User: Which surface of the target does this nanobody cover?

Target, an N-acetyltransferase domain-containing protein: MGDLEIRPTTAEDIPAVVAMLADDPLGARRESPDDLGPYLAAFERLRVDPNQHLVVAVRDGRVVGTLQLTIVPGLSRRGATRSIVEGVRIHRDERGGGLGTQLIEWAIDESRRQNCHLVQLTSDKTRTDAHRFYERLGFEASHTGFKLQL

Starting nanobody: DVQLVESGGGLVQPGGSLRLSCAASGRTDDTLAMGWFRQAPGKEREFIGAIRRFSGSTYYAVSEKGRFTISRDNSKNTLYLQMNSLRPEDTAVYYCAAKEGLNGLERPESYDYWGQGTLVTVSS

Predicted starting complex, target first:
Amino acid sequence: MGDLEIRPTTAEDIPAVVAMLADDPLGARRESPDDLGPYLAAFERLRVDPNQHLVVAVRDGRVVGTLQLTIVPGLSRRGATRSIVEGVRIHRDERGGGLGTQLIEWAIDESRRQNCHLVQLTSDKTRTDAHRFYERLGFEASHTGFKLQL
Amino acid sequence: DVQLVESGGGLVQPGGSLRLSCAASGRTDDTLAMGWFRQAPGKEREFIGAIRRFSGSTYYAVSEKGRFTISRDNSKNTLYLQMNSLRPEDTAVYYCAAKEGLNGLERPESYDYWGQGTLVTVSS
Repeated sequence: MGDLEIRPTTAEDIPAVVAMLADDPLGARRESPDDLGPYLAAFERLRVDPNQHLVVAVRDGRVVGTLQLTIVPGLSRRGATRSIVEGVRIHRDERGGGLGTQLIEWAIDESRRQNCHLVQLTSDKTRTDAHRFYERLGFEASHTGFKLQL
Repeated sequence: DVQLVESGGGLVQPGGSLRLSCAASGRTDDTLAMGWFRQAPGKEREFIGAIRRFSGSTYYAVSEKGRFTISRDNSKNTLYLQMNSLRPEDTAVYYCAAKEGLNGLERPESYDYWGQGTLVTVSS
């Protein structure tokens, strides 16, 4: 419809980003959109980190999507750099319109620009629609993820 | 299905230029990238370059940098390959290809649709 712009997130975008994170069955249980303090503090740490790329997708002046890309330098595999995609969210009014594909395309192309050898992500086991989406785009579910709460 | 038809091949002298076209038709909304490959007699298909559907970003094989340019006309669903400073070793069948995934731009096996090819001969 209107032109889509993907750009760095600003502090003014944070309420919309948090709302999208919370507008999700899993997110609704772990996000606090009525208390932005922790998010604004985290945003300041992200903003100054050259390996952190928090972006928003904007259409017609409105934030309609978000993605966080982390660049991970590594020593193994002859010093290969990789990237991690996290926090992919699409505003509910834009779901099913290809915006998710455009966000992931941006992340892959930014990863190539950053000389990354690999783009990786994880997805909650219960998000079967997300699994199909990423597989259709060419991601391979080749590894098992483990988490340990501290 | 997506159909791809290349045109513009032919005989050209060394140092000359040629522009190839690839007309895309069918279910083109399902593709996420298009690319150019070539195959000289007795050789494997060689990646030349590709273009992303949404961003329009172009990527080129290192060996082809500077002489070849990929562009497109979205209103005509047409992909172009401008080839300059042609040499006899550029003689090959040139293929247009399209793919539905975001991975593997340089790998021919990752492309889902192929044209029949157009022959380019560089000879004095």

Expert: It covers one face of the target helix running from T101 to R112, plus the neighbouring patch where a helix gives way to a loop at L137 and G138. The nanobody's CDR2 lies along the first helix, while CDR3 reaches both areas. Numbering is sequential along each chain, with no antibody scheme. All structures and outcomes here are computed predictions, untested by experiment.

User: What does L102V do?

Expert: Binder L102, in CDR3, rests against target I104, E105, I108 and L137, and its backbone hydrogen-bonds to that of L137. Valine is expected to hurt. The variant has no reliable placement, though a shorter, beta-branched side chain plausibly fits less well between the helices. The starting design remains the parent, the best so far, on which each step builds.

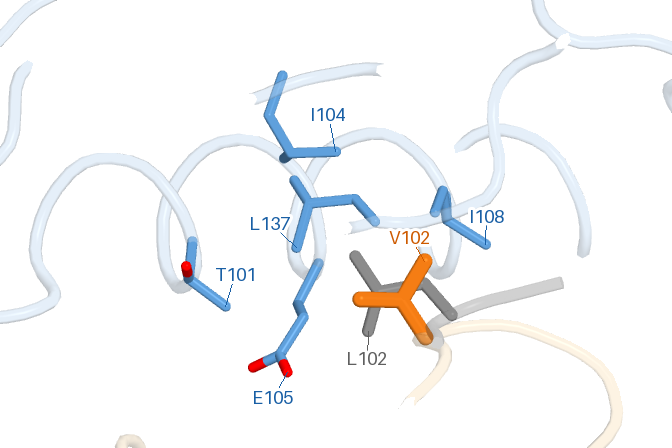
L102V is shown beside target I104, E105, I108 and L137, with the old side chain gray, the new one orange and target residues blue. These views use one predicted model apiece and draw its polar contacts as dashes; the description keeps to bonds found in a majority of the models.

User: And D30N with G101K?

Expert: Binder D30, in CDR1, has no stable contact, and G101, in CDR3, grazes target R136 and L137. The pair is expected to make little difference, so the parent stays. N30 still makes no steady contact, while K101 hydrogen-bonds to the target backbone at E135 and R136 and lies against L137 and G138. Binder L32 shifts from target T101 to L137, and binder F54 loses target E105 but gains G98, so gains and losses may cancel.

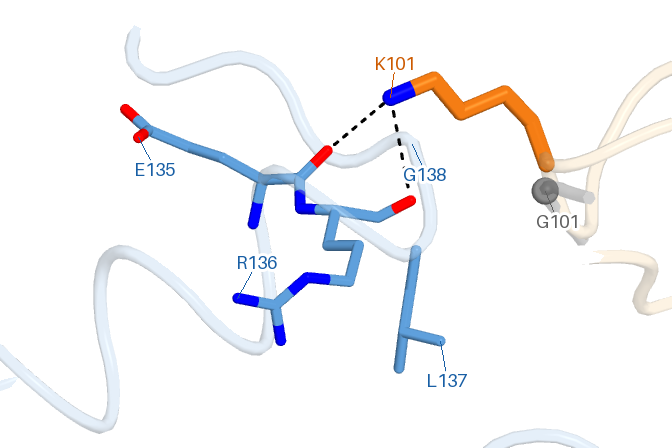
G101K is shown with target E135, R136, L137 and G138.

User: What about R52M with G101Q?

Expert: Binder R52, in CDR2, leans on target E105 and D109 and forms a salt bridge with the latter, while G101 has only its glancing contacts. This step is expected to help, and both mutations carry forward. M52 lies against target E105, and Q101 hydrogen-bonds to the target's E135 backbone while covering L137 and G138. Binder S57 gains a hydrogen bond to target D109, although L102 loses its packing against target I104 and E105. The new hydrogen bonds may outweigh the lost salt bridge, but neither mutation can be credited alone.

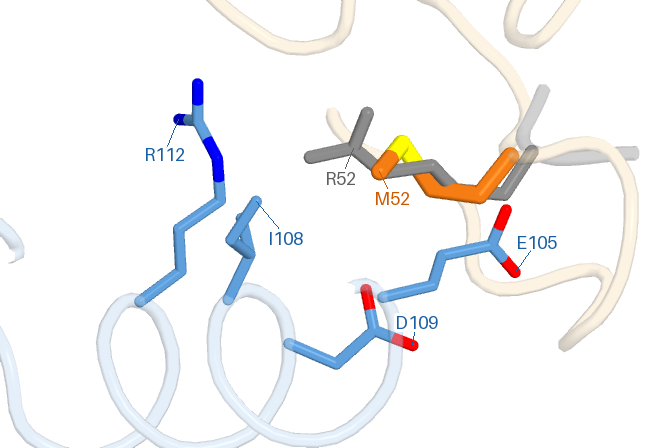
R52M is shown with target E105, I108, D109 and R112.

User: How do T31I, F54Y and G104R fare?

Expert: Binder F54, in CDR2, covers target T101, Q102 and E105, with a backbone hydrogen bond to E105. Binder T31 and G104 lack steady contacts. Together the mutations are expected to help, giving a new parent. Y54 keeps the same contacts, I31 gains none, and R104 brushes target E140. Attraction to that carboxylate may contribute, but the contacts explain little.

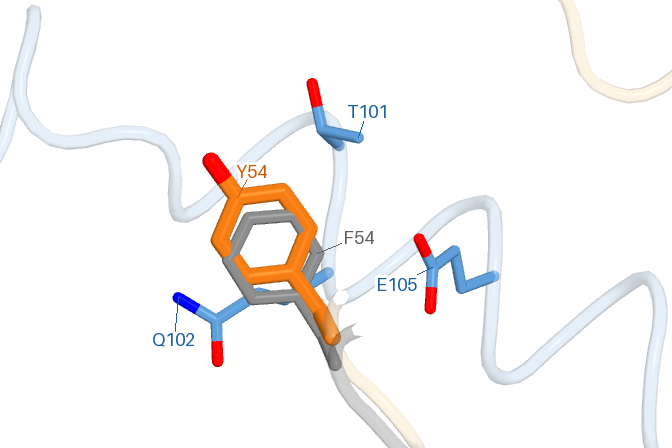
F54Y is shown with target T101, Q102 and E105.

User: What if CDR2 takes S55T, S57T and Y59D?

Expert: All three original residues hydrogen-bond to target D109. S55 also bonds to target E105, and Y59 lies against target R112. The combination is expected to hurt and is dropped. Both threonines keep their bonds to D109, but T55 loses the side-chain bond to E105, and D59 exchanges tyrosine's contacts for a salt bridge with R112. The lost hydrogen bonds may be responsible.

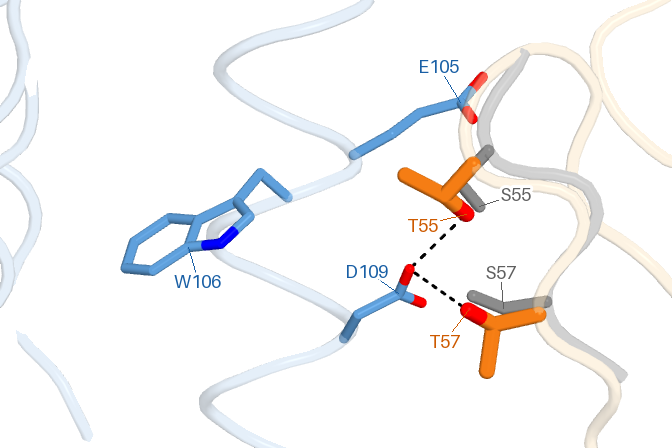
S55T and S57T are shown with target E105, W106 and D109.

User: And M52L with Y54H?

Expert: In the parent, M52 touches target E105 and I108, and Y54 spans target T101, Q102 and E105. These mutations are expected to hurt, so neither is kept. Each new residue touches only E105, and the backbone hydrogen bond from position 54 disappears. The pair probably covers the helix less fully.

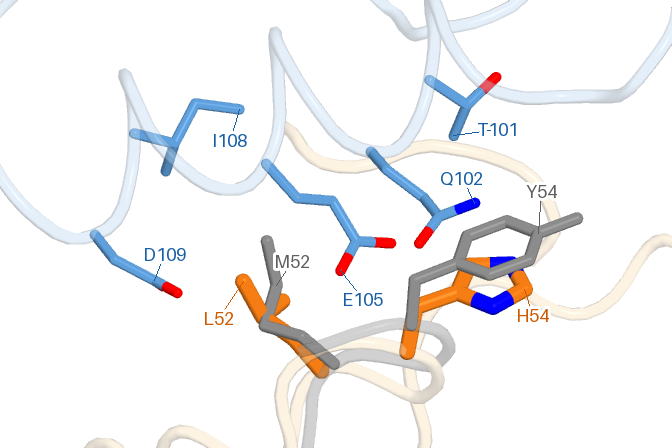
Y54H and M52L are shown with target T101, Q102, E105 and I108.

User: What happens with Y54L and L102K?

Expert: Binder Y54 has those same helix contacts, and L102 sits against target E105, I108 and L137. This step is expected to hurt badly, leaving the parent unchanged. No dependable pose emerges. Putting a charge among hydrophobic residues is a plausible cause, though losing the aromatic ring could also matter.

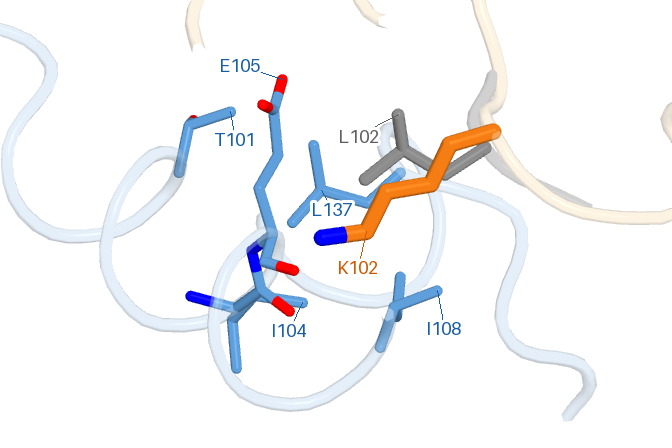
L102K is overlaid on the parent's pose, near target E105, I108 and L137.

User: What does N103R do?

Expert: Binder N103, in CDR3, rests on target G138. Arginine is expected to hurt and is not retained. It adds a hydrogen bond to the target's G138 backbone and a salt bridge with E140, but binder Q101 loses its bond to target E135. Reaching the new partners may displace the loop.

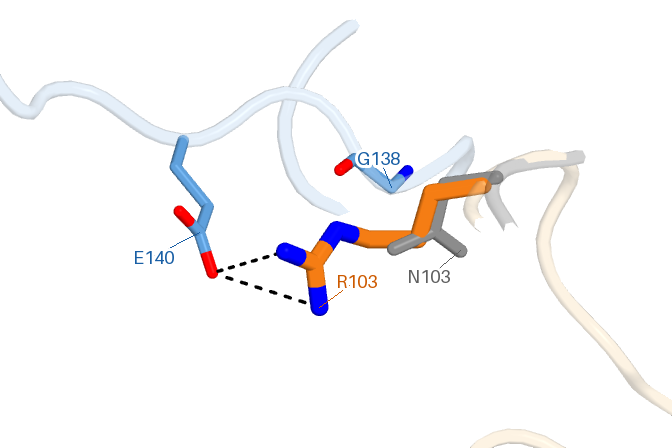
N103R is shown with target G138 and E140.

User: How does L102V fare in the current parent?

Expert: Here the leucine contacts target E105, I108 and L137. The mutation is expected to hurt greatly, and leucine stays. Valine keeps I108, L137 and the backbone hydrogen bond, but no longer reaches E105. Looser packing is a likely reason, although that contact alone hardly explains so large an effect.

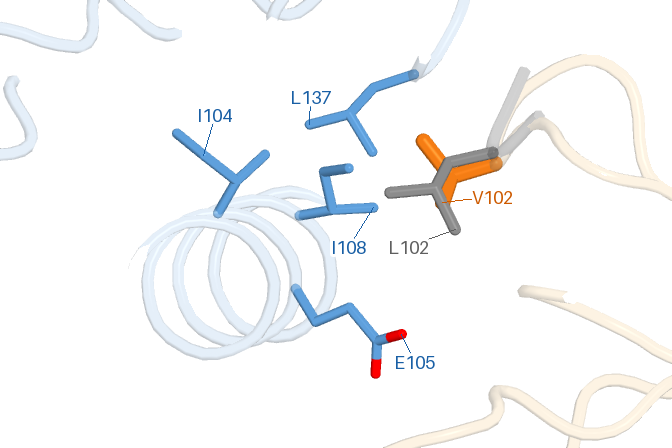
L102V is shown with target I104, E105, I108 and L137.

User: And L102K by itself?

Expert: It replaces the same leucine against target E105, I108 and L137. Lysine is expected to hurt severely and is discarded. The variant cannot be placed with confidence, so this mutation is damaging even without Y54L. Taken with valine, it suggests that the site needs both reach and hydrophobicity.

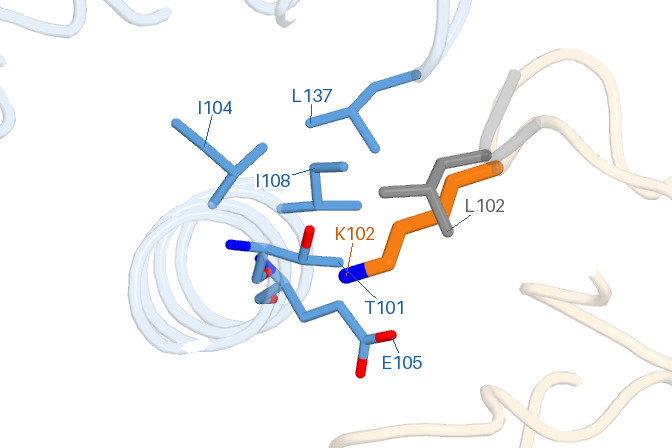
L102K is laid onto the parent's pose beside target I104, E105, I108 and L137.

User: What about L105F?

Expert: Binder L105, in CDR3, only skims target R112. Phenylalanine is expected to help, and it joins the parent. Its own contact with R112 remains light, while binder M52 gains packing against target D109. The larger ring may settle neighbouring side chains, but the contacts leave the reason uncertain.

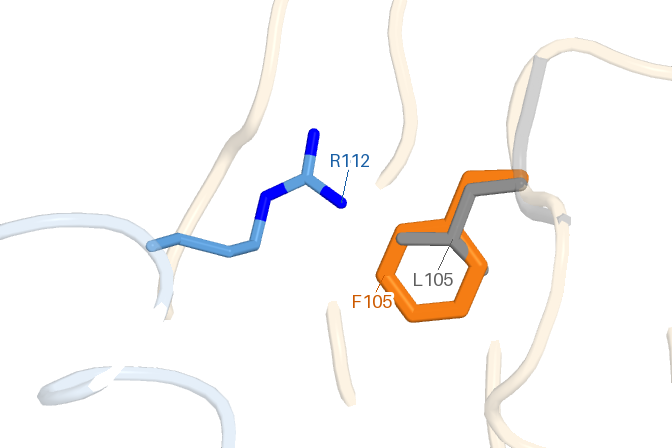
L105F is shown with target R112.

User: How about E100D with Q101Y?

Expert: Binder E100, in CDR3, grazes target R136, while Q101 bonds to the target's E135 backbone and covers L137 and G138. The pair is expected to hurt a great deal, so the parent stands. With no trustworthy pose, the new contacts are unknown. A rigid ring may be unable to reproduce glutamine's hydrogen bond, but E100D could share the blame.

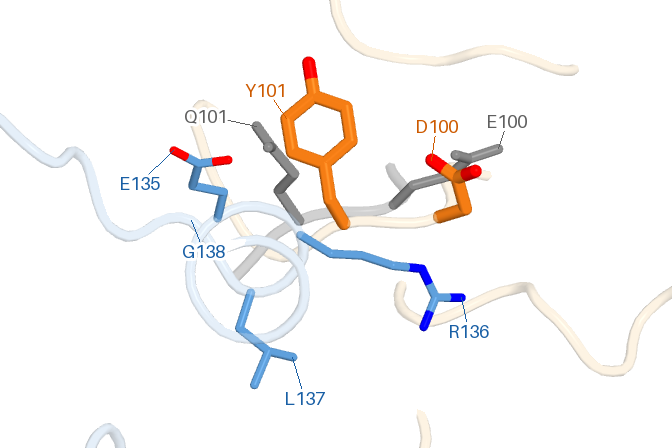
Q101Y and E100D are shown with target E135, R136, L137 and G138.

User: And Q101R, N103I and R104G together?

Expert: Alongside Q101's contacts, binder N103 now lightly touches target L137 and G138, and R104 brushes target E140. This set is expected to hurt substantially, and none of it carries forward. There is no reliable placement to inspect. Changing bulk and flexibility at once may reshape the loop that presents binder L102.

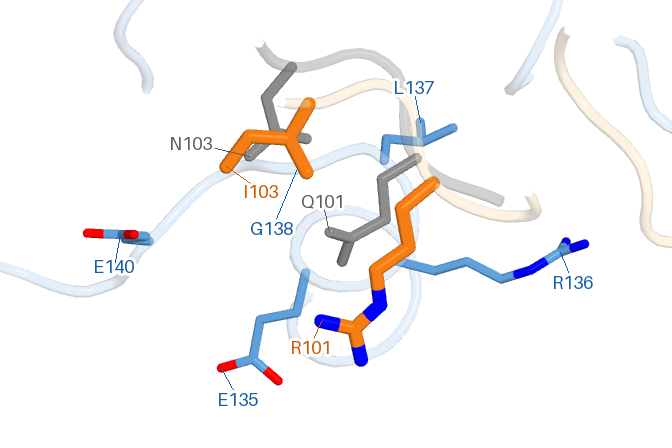
Q101R and N103I are shown with target E135, L137, G138 and E140.

User: What does Y59D do alone?

Expert: Binder Y59 hydrogen-bonds to target D109 and leans on target R112. Aspartate is expected to hurt, so tyrosine remains. D59 touches R112 and forms a salt bridge with it, and binder F105 now packs there too, but the bond to D109 is gone. Replacing a hydrogen-bond donor with a negative charge near that carboxylate probably costs more than the salt bridge returns.

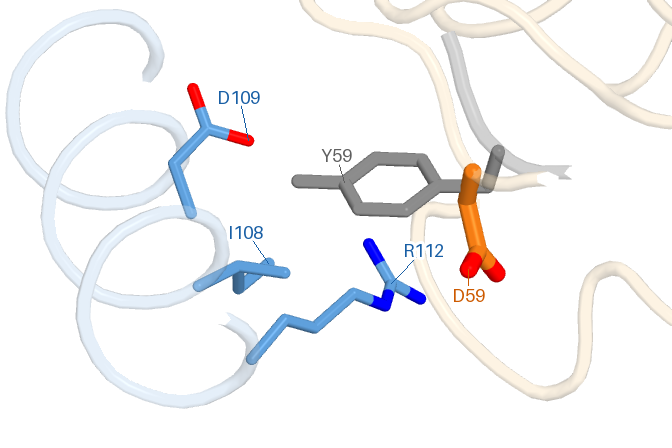
Y59D is shown with target I108, D109 and R112.

User: What about A33V with D112Q?

Expert: Neither binder A33, in CDR1, nor binder D112, in CDR3, touches the target consistently. The step is expected to help, and both mutations are kept. The new residues also lack steady contacts, while binder L102 firms up its packing against target L137 and M52 loses target D109. An indirect effect on loop shape is possible, but the contacts do not settle it.

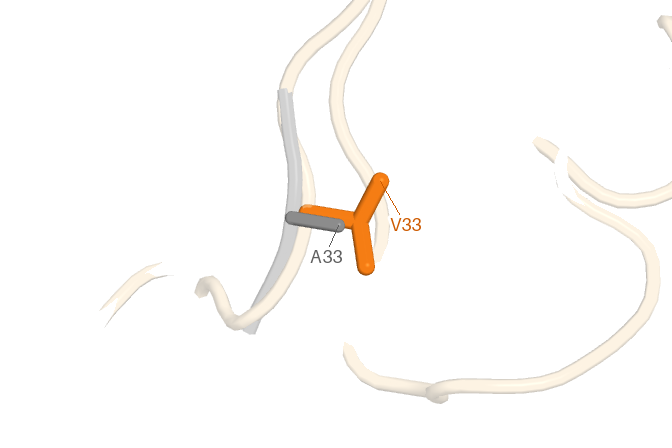
A33V is shown with no target residue close enough to draw.

User: Which design is best overall?

Expert: It is the one carrying T31I, A33V, R52M, F54Y, G101Q, G104R, L105F and D112Q. Together these are expected to help greatly relative to the start, and the interface is predicted with confidence.

Its sequence: DVQLVESGGGLVQPGGSLRLSCAASGRTDDILVMGWFRQAPGKEREFIGAIMRYSGSTYYAVSEKGRFTISRDNSKNTLYLQMNSLRPEDTAVYYCAAKEQLNRFERPESYQYWGQGTLVTVSS

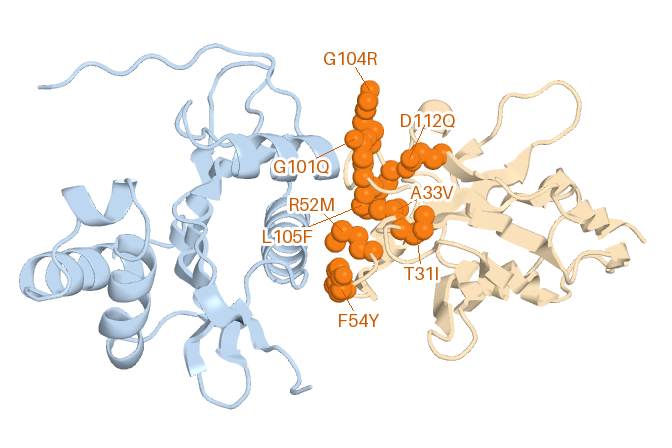
The whole complex is shown with the target pale blue, the binder pale orange and side chains that differ from the start as orange spheres.

User: What does this target want from a binder?

Expert: The predictions favor leucine at binder position 102, set against target E105, I108 and L137 and bonded to the L137 backbone. Along the first helix, they favor methionine at binder 52 against target E105 and I108, and a large aromatic at 54 over target T101, Q102 and E105. Binder S55, S57 and Y59 supply hydrogen-bond donors around target D109.

At the edges, the favored design has Q101 bonding to the target's E135 backbone, R104 forming a salt bridge with target E140, F105 against target R112 and L32 against target T101. Several favored residues arrive in combinations, so their separate worth is uncertain.

The predictions argue against valine or lysine at binder 102, aspartate at 59, arginine at 103, and the combined replacements of M52 with Y54 or of Q101 with its neighbours. They also suggest that a new salt bridge can be a poor trade when it costs an existing hydrogen bond.